Target, the SpoIIAA-like protein from Pontibacter: MNHYKDNYCHISYLPDTNQIYLKWHLPPCESKLIHCYEKGFEMAIKNQAVSWVTDNSIGFQPDLSMQRALAQLAASRMKYTSLKRFARVTPMDVFQELLTHKILNQINDLTVTTIEYEVFHNSKDAQVWCAQLNLLSVN

Starting minibinder: MSALEKFKQSRAQAWLESLKRFYDFYKEGNLGEITEEQVIRAMEVYIDNAKAVGVTEEQIVEYLKRN

Here is the predicted structure of the unmutated complex.
């Protein structure tokens, strides 16, 4: 099926909810970070996924170079996707939550299409929120 | 008690907790490389989210006053 796995991350397309699910198991270097997100975007485009969950419950903190590279990659690929919602699962940590706001606002500033995003502290809530767009209208 | 109502209540509490963490961080004033605008923008998201699931402005204000 639509699956990517290495020692650092596991990416799945979940057809029942039309969702990309990416889980980090080990902190990546920049090249691995970008490689994994490229695989995720390829999968999202191929399957016309409408939502994406990145599970960073391990709490790795991308540095400024990684943040810029990720924002530029996402901005360059977003228009080819069907994505409407993005959720990031983080530890309960102001810096992790703020990092999500920073990166997603940068992506939305660089694109003509705005993705709706939220921060969560467990993957179940993130996946439910992504799947139930009409039930949890924010904005 | 539907599953949706339970989910909304859980999310309301989680967004208030996030808002309180950011509010307390903002009040401490030691932002480092983080800008005031970035913190306020995040707080506005959490406020809007809480309101979307039925939290009133009065409830938000009362929650932020907790120690």
């Amino acid at each position: 099926m639509n699956h990517y796995k290495d020692n650092y991350c596991h990416i799945s397309y979940l057809p029942d909810t039309n969702q990309i699910y990416l889980k980090w198991h080990l902190p990546p270097c920049e090249s691995k970070l970008i490689h994994c997100y490229e695989k995720g975007f390829e999968m999202a485009i191929k399957n016309q996924a409408v939502s994406w969950v990145t599970d960073n419950s391990i709490g790795f903190q991308p540095d400024l170079s990684m943040q810029r590279a990720l924002a530029q990659l996402a901005a360059s690929r977003m228009k080819y996707t069907s994505l409407k919602r993005f959720a990031r699962v983080t530890p309960m940590d102001v810096f992790q939550e703020l990092l999500t706001h920073k990166i997603l606002n940068q992506i939305n500033d660089l694109t003509v299409t705005t993705i709706e995003y939220e921060v969560f502290h467990n993957s179940k809530d993130a996946q439910v929120w992504c799947a139930q767009l009409n039930l949890l209208s924010v904005n | 008690m539907s599953a949706l109502e339970k989910f909304k209540q859980s999310r309301a509490q989680a967004w208030l907790e996030s808002l309180k963490r950011f509010y307390d961080f903002y009040k401490e004033g030691n932002l480092g490389e983080i800008t005031e605008e970035q913190v306020i923008r995040a707080m506005e998201v959490y406020i809007d989210n809480a309101k979307a699931v039925g939290v009133t402005e009065e409830q938000i204000v009362e929650y932020l006053k907790r120690n």

All structures and outcomes here are computed predictions, and none has been tested experimentally.

## Mutant 1: R11H

Binder R11, on helix 1, lies against target F120 and forms a salt bridge with target D125. Histidine here is predicted to be severely damaging. The mutant has no reliable placement on the target, plausibly because histidine lacks arginine's reach and steady positive charge.

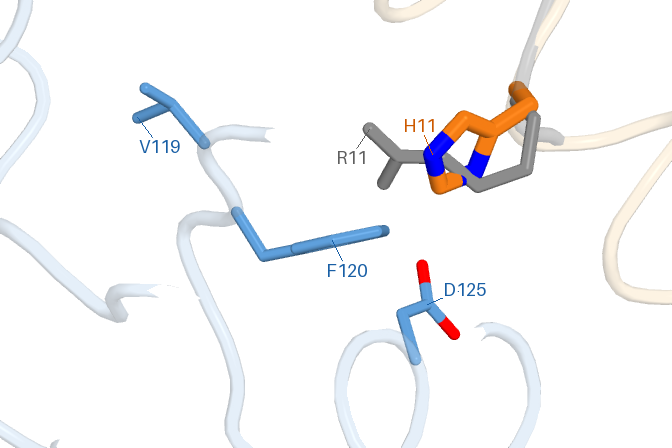
R11H laid onto the incumbent's pose, with the old side chain gray, the new one orange and target V119, F120 and D125 blue. The close-ups each come from a single predicted structure, whose polar contacts are dashed; the discussion ignores those that don't recur across predictions.

## Mutant 2: F22Y

F22Y adds a hydroxyl to a helix 1 ring that rests on target V94, E97 and L98. The mutation is predicted to be damaging. Its new contacts are uncertain, but a polar group may be costly to bury beside valine and leucine.

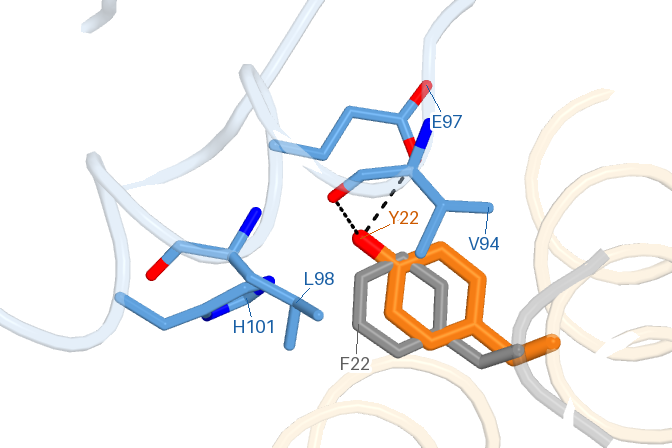
F22Y with target V94, E97, L98 and H101.

## Mutant 3: S10D

Binder S10, on helix 1, only grazes target D125. Changing it to aspartate is predicted to be damaging. No dependable bound arrangement emerges, and repulsion between the two carboxylates is a likely cause.

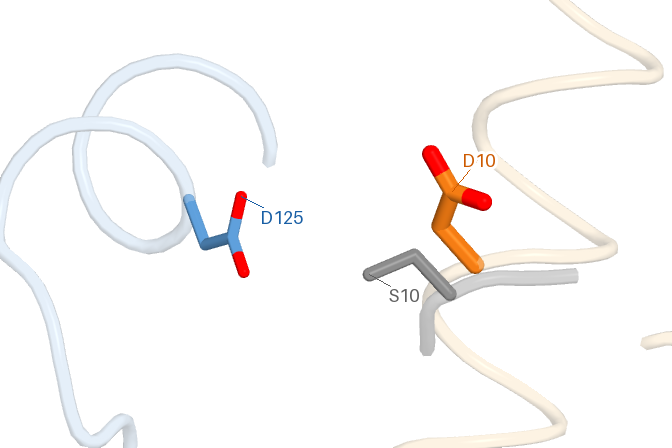
S10D beside target D125.

## Mutant 4: N49Q

N49Q lengthens a helix 2 amide that hydrogen-bonds to target E118. The prediction is a damaging one. The binder's position becomes unclear, perhaps because the extra methylene carries the amide past its partner.

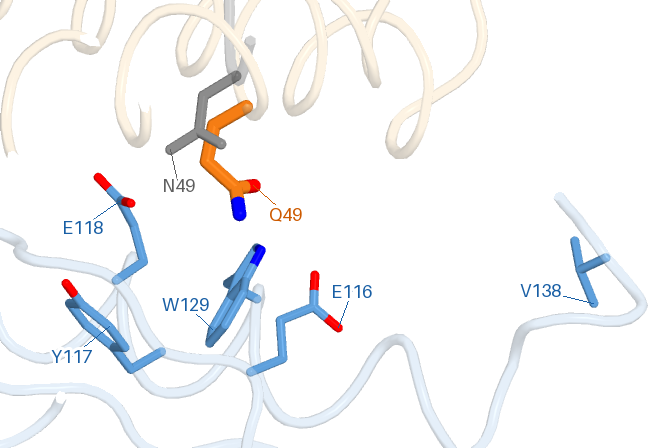
N49Q near target E116, Y117 and E118.

## Mutant 5: F22R/Y46R

Arginines replace binder F22, which covers target V94, E97 and L98, and binder Y46 on helix 2, which leans on target H101 and hydrogen-bonds to it and E97. Together they are predicted to be highly damaging. The complex is too uncertain to read. Charge near the hydrophobic patch may be responsible, though neither mutation can be singled out.

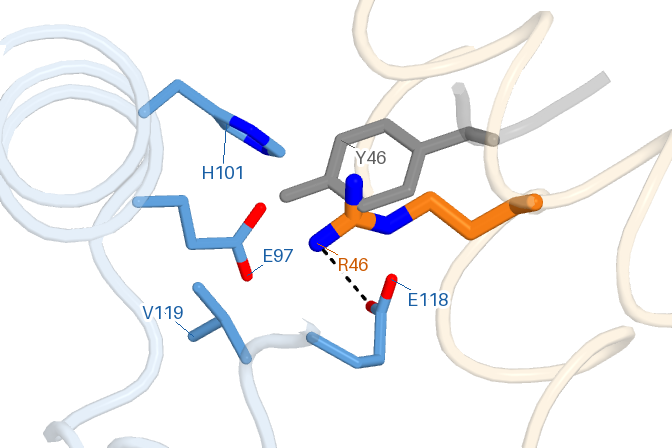
Y46R with target E97, H101, E118 and V119.

## Mutant 6: A42N/N49S

Both mutations fall on binder helix 2, where A42 sits against target H101 and N49 hydrogen-bonds to target E118. This pair is predicted to be strongly damaging, and it yields no trustworthy pose. Asparagine could crowd H101, serine could fall short of E118, or both.

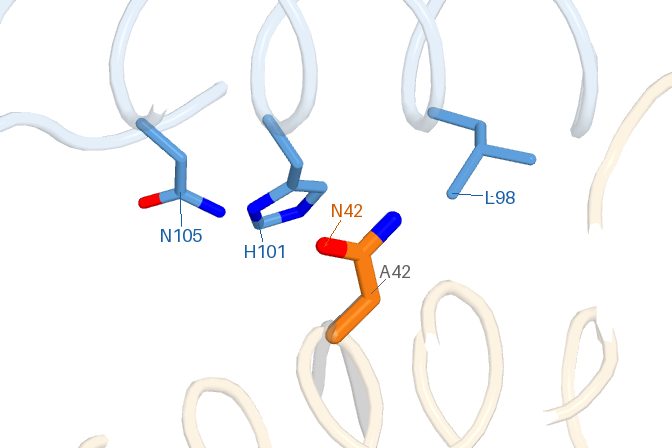
A42N laid onto the incumbent's pose, with target L98, H101 and N105.

## Mutant 7: R21N

From helix 1, binder R21 makes a salt bridge to target E97 and a hydrogen bond to target H121. Asparagine is predicted to be very damaging. The mutant does not settle convincingly on the target, probably because a short, neutral amide cannot replace the charge pair.

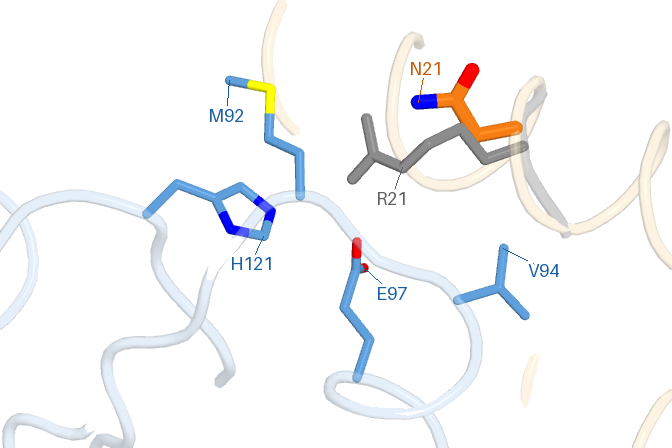
R21N overlaid on the incumbent's pose, with target M92, V94, E97 and H121.

## Mutant 8: A42E

A42E swaps the binder methyl group touching target H101 for a long acidic side chain. A severely damaging effect is predicted. There are no reliable contacts to inspect, but glutamate may be too large for the space and may also be repelled by target E97.

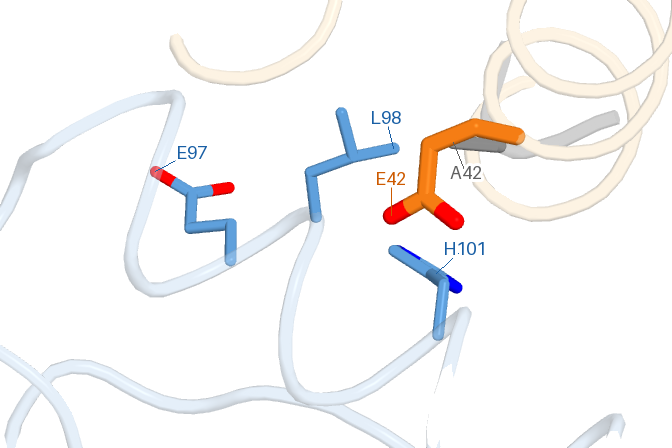
A42E laid onto the incumbent's pose, with target E97, L98 and H101.

## Mutant 9: L4K

Near the start of helix 1, binder L4 meets target L135. Lysine in its place is predicted to be damaging. The binding geometry is left in doubt, possibly because a charged side chain is a poorer partner for leucine. The starting design remains the incumbent.

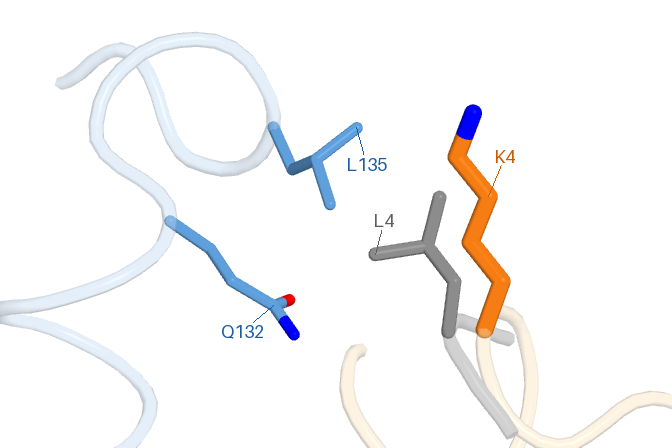
L4K overlaid on the incumbent's pose, with target Q132 and L135.

## Mutant 10: I34F

Binder I34, in the loop after helix 1, contacts target F95 and L98. Phenylalanine is predicted to be strongly advantageous, and this mutant becomes the incumbent.

F34 keeps both partners and also reaches target L99 and K102, so the larger ring probably fills this mostly hydrophobic surface better. Elsewhere, binder R11 moves its salt bridge from target D125 to E118 and hydrogen-bonds to the target V119 backbone, while binder F22 gains contact with target H101. Binder S18 and Y46 lose their hydrogen bonds to target E97.

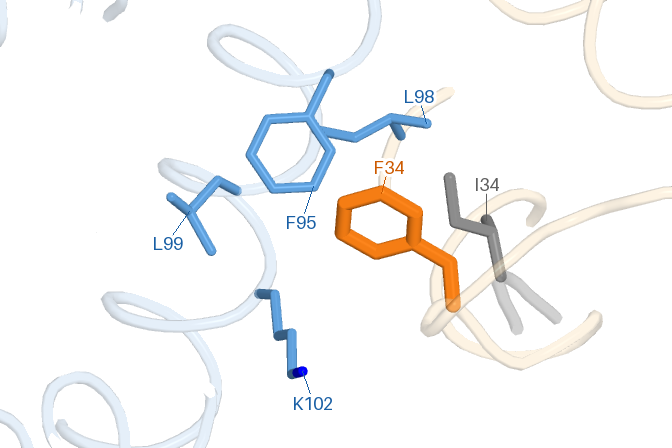
I34F with target F95, L98, L99 and K102.

## Mutant 11: R11H with F34 in place

Histidine again replaces binder R11, which now engages target E118, F120 and the V119 backbone. It is predicted to be severely damaging here too, leaving no well-defined pose. A long cationic side chain seems to matter whichever target acid it pairs with.

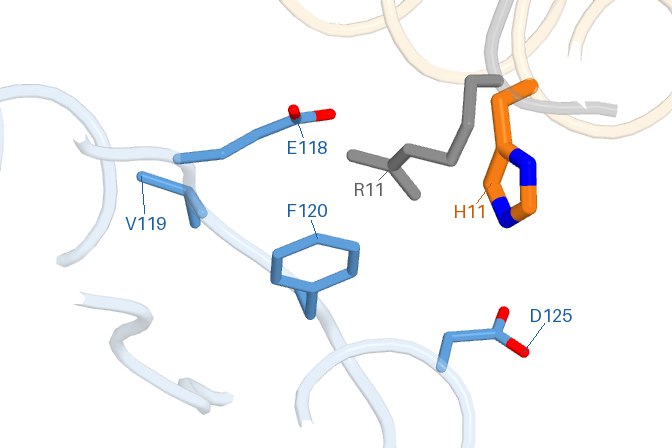
R11H laid onto the incumbent's pose, with target E118, V119, F120 and D125.

## Mutant 12: S18N

S18N alters a helix 1 serine that only brushes target E97 and H121. It is predicted to be damaging. N18 makes just glancing contact with those residues and target V119.

Binder R11 regains its salt bridge to target D125 but loses the V119 backbone bond, and binder N49 picks up a hydrogen bond to target E118. Binder E33 lets go of target L64 and Q67. These mixed shifts do not clearly explain the outcome.

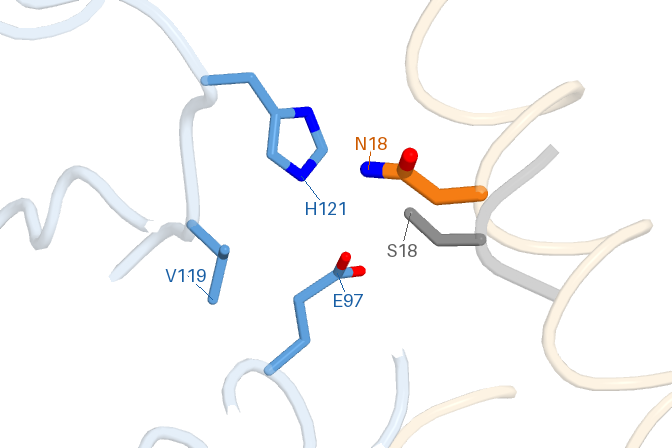
S18N with target E97, V119 and H121.

## Mutant 13: Y46V

Binder Y46 still rests on target H101 and hydrogen-bonds to it. Trimming it to valine is predicted to be advantageous, making I34F/Y46V the incumbent. V46 hardly reaches H101 and nothing is gained elsewhere, so the contacts do not account for the benefit. The tyrosine's bond is apparently dispensable.

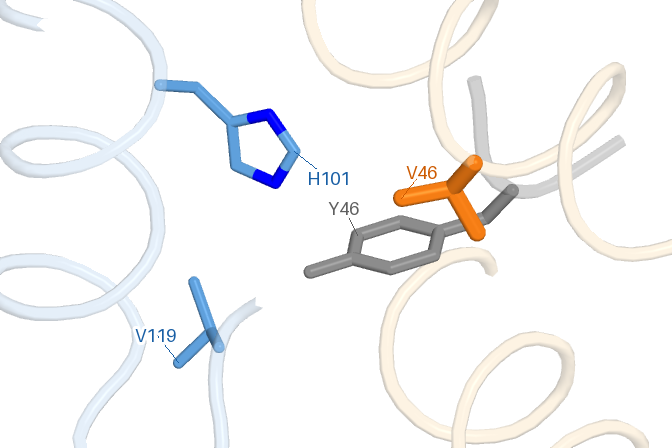
Y46V with target H101 and V119.

## Mutant 14: S18M/D48K

Binder S18 now skims only target E97, and binder D48, on helix 2, has no lasting target contact. Mutating them to methionine and lysine is predicted to be highly damaging.

M18 spreads over target M92, D93, V94, E97 and H121, while K48 finds no steady partner. Binder S10 and R11 gain contacts with target D125, as does binder V46 with target E97. However, binder R21 loses its salt bridge to target E97, W15 its hydrogen bond to target E118, and F7 its contact with target Q132. Methionine in this orientation may displace R21, but this mutant cannot separate the two mutations.

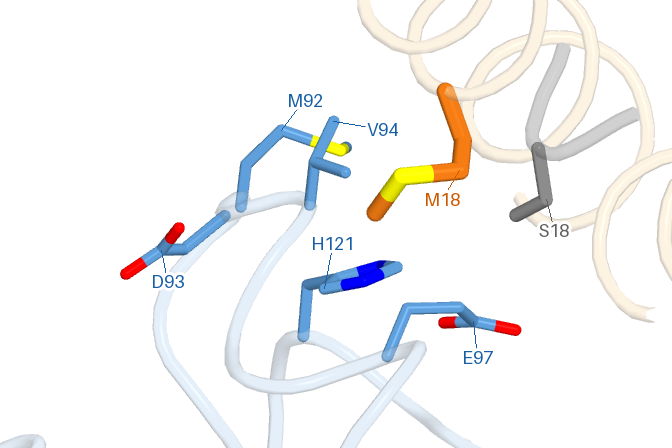
S18M with target M92, D93, V94, E97 and H121.

## Mutant 15: W15N/S18M

Methionine again replaces binder S18 at the edge of target E97. Asparagine replaces binder W15, a helical turn away, which lies against target E118 and hydrogen-bonds to it. The combination is predicted to be advantageous, and both mutations join the incumbent.

N15 retains the hydrogen bond, and M18 now lies on target E97 and V119, with the binder R21 salt bridge intact. Binder V45 and N49 gain packing against target Y117 and E118, respectively. Removing the bulky indole may give methionine room to turn toward V119, although neither mutation is tested alone.

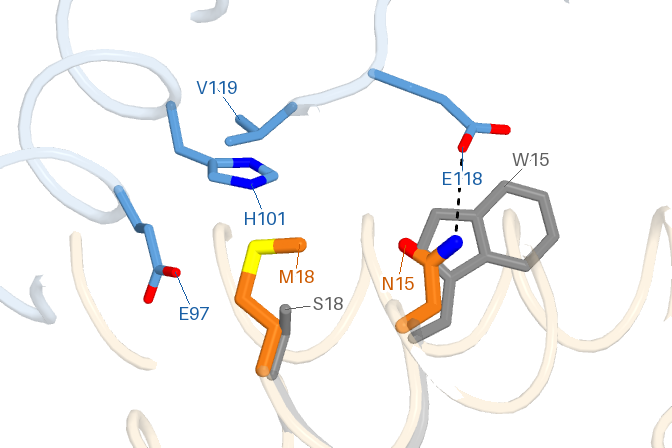
W15N/S18M with target E97, H101, E118 and V119.

## Mutant 16: D48K

D48K reverses the charge of a binder residue with no steady target partner. It is predicted to be tolerated, with essentially no change, and is not carried forward.

K48 likewise stays unengaged. Binder V46 gains contact with target H101 and binder N49 bonds to the target Y117 backbone, while binder E33 loses its bond to target Q67. The neutral result suggests that the damage in S18M/D48K comes from placing M18 beside W15, though the backgrounds differ.

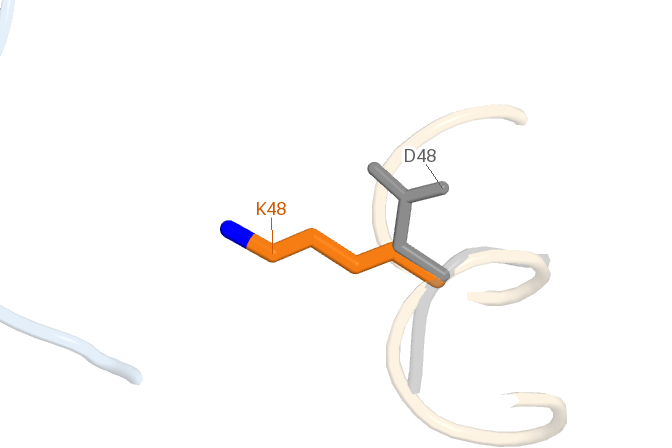
D48K, with no target residue close enough to draw.

## The resulting design

The best design overall carries W15N/S18M/I34F/Y46V. Relative to the start, this set is predicted to be strongly advantageous, and its interface is modelled with confidence.

Final sequence: MSALEKFKQSRAQANLEMLKRFYDFYKEGNLGEFTEEQVIRAMEVVIDNAKAVGVTEEQIVEYLKRN

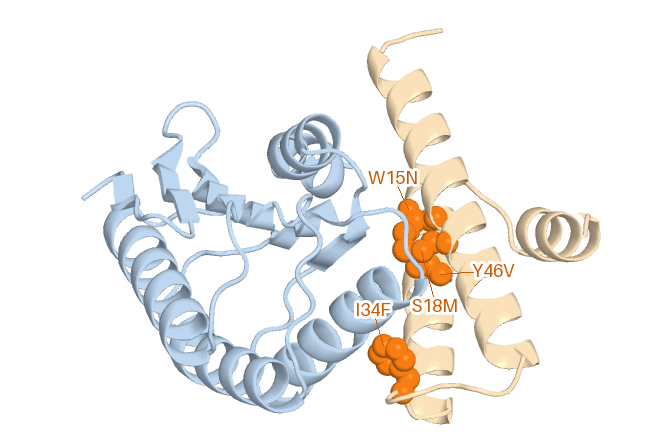
The final complex, with the target pale blue, the binder pale orange and the W15N/S18M/I34F/Y46V side chains as orange spheres.

## What this target wants

The predictions favor hydrophobic cover for the target helix running from V94 to K102. Binder F22, F25 and F34 supply it, with phenylalanine at 34 giving the largest gain of any single mutation. Opposite target H101, they favor a small residue at binder position 42 and valine over tyrosine at 46.

Around that core, they favor long cationic side chains facing the target's acids: binder R11 at target E118 or D125, and binder R21 at target E97. Asparagines at binder positions 15 and 49 suit target E118, and methionine at binder position 18 is favored only in combination with N15.

On the binder, the predictions argue against shorter, neutral replacements for R11 or R21, a hydroxyl on F22, an acid at 10 or 42, lysine at 4, asparagine at 18 and glutamine at 49. Position 48 appears to accept either charge in the final design.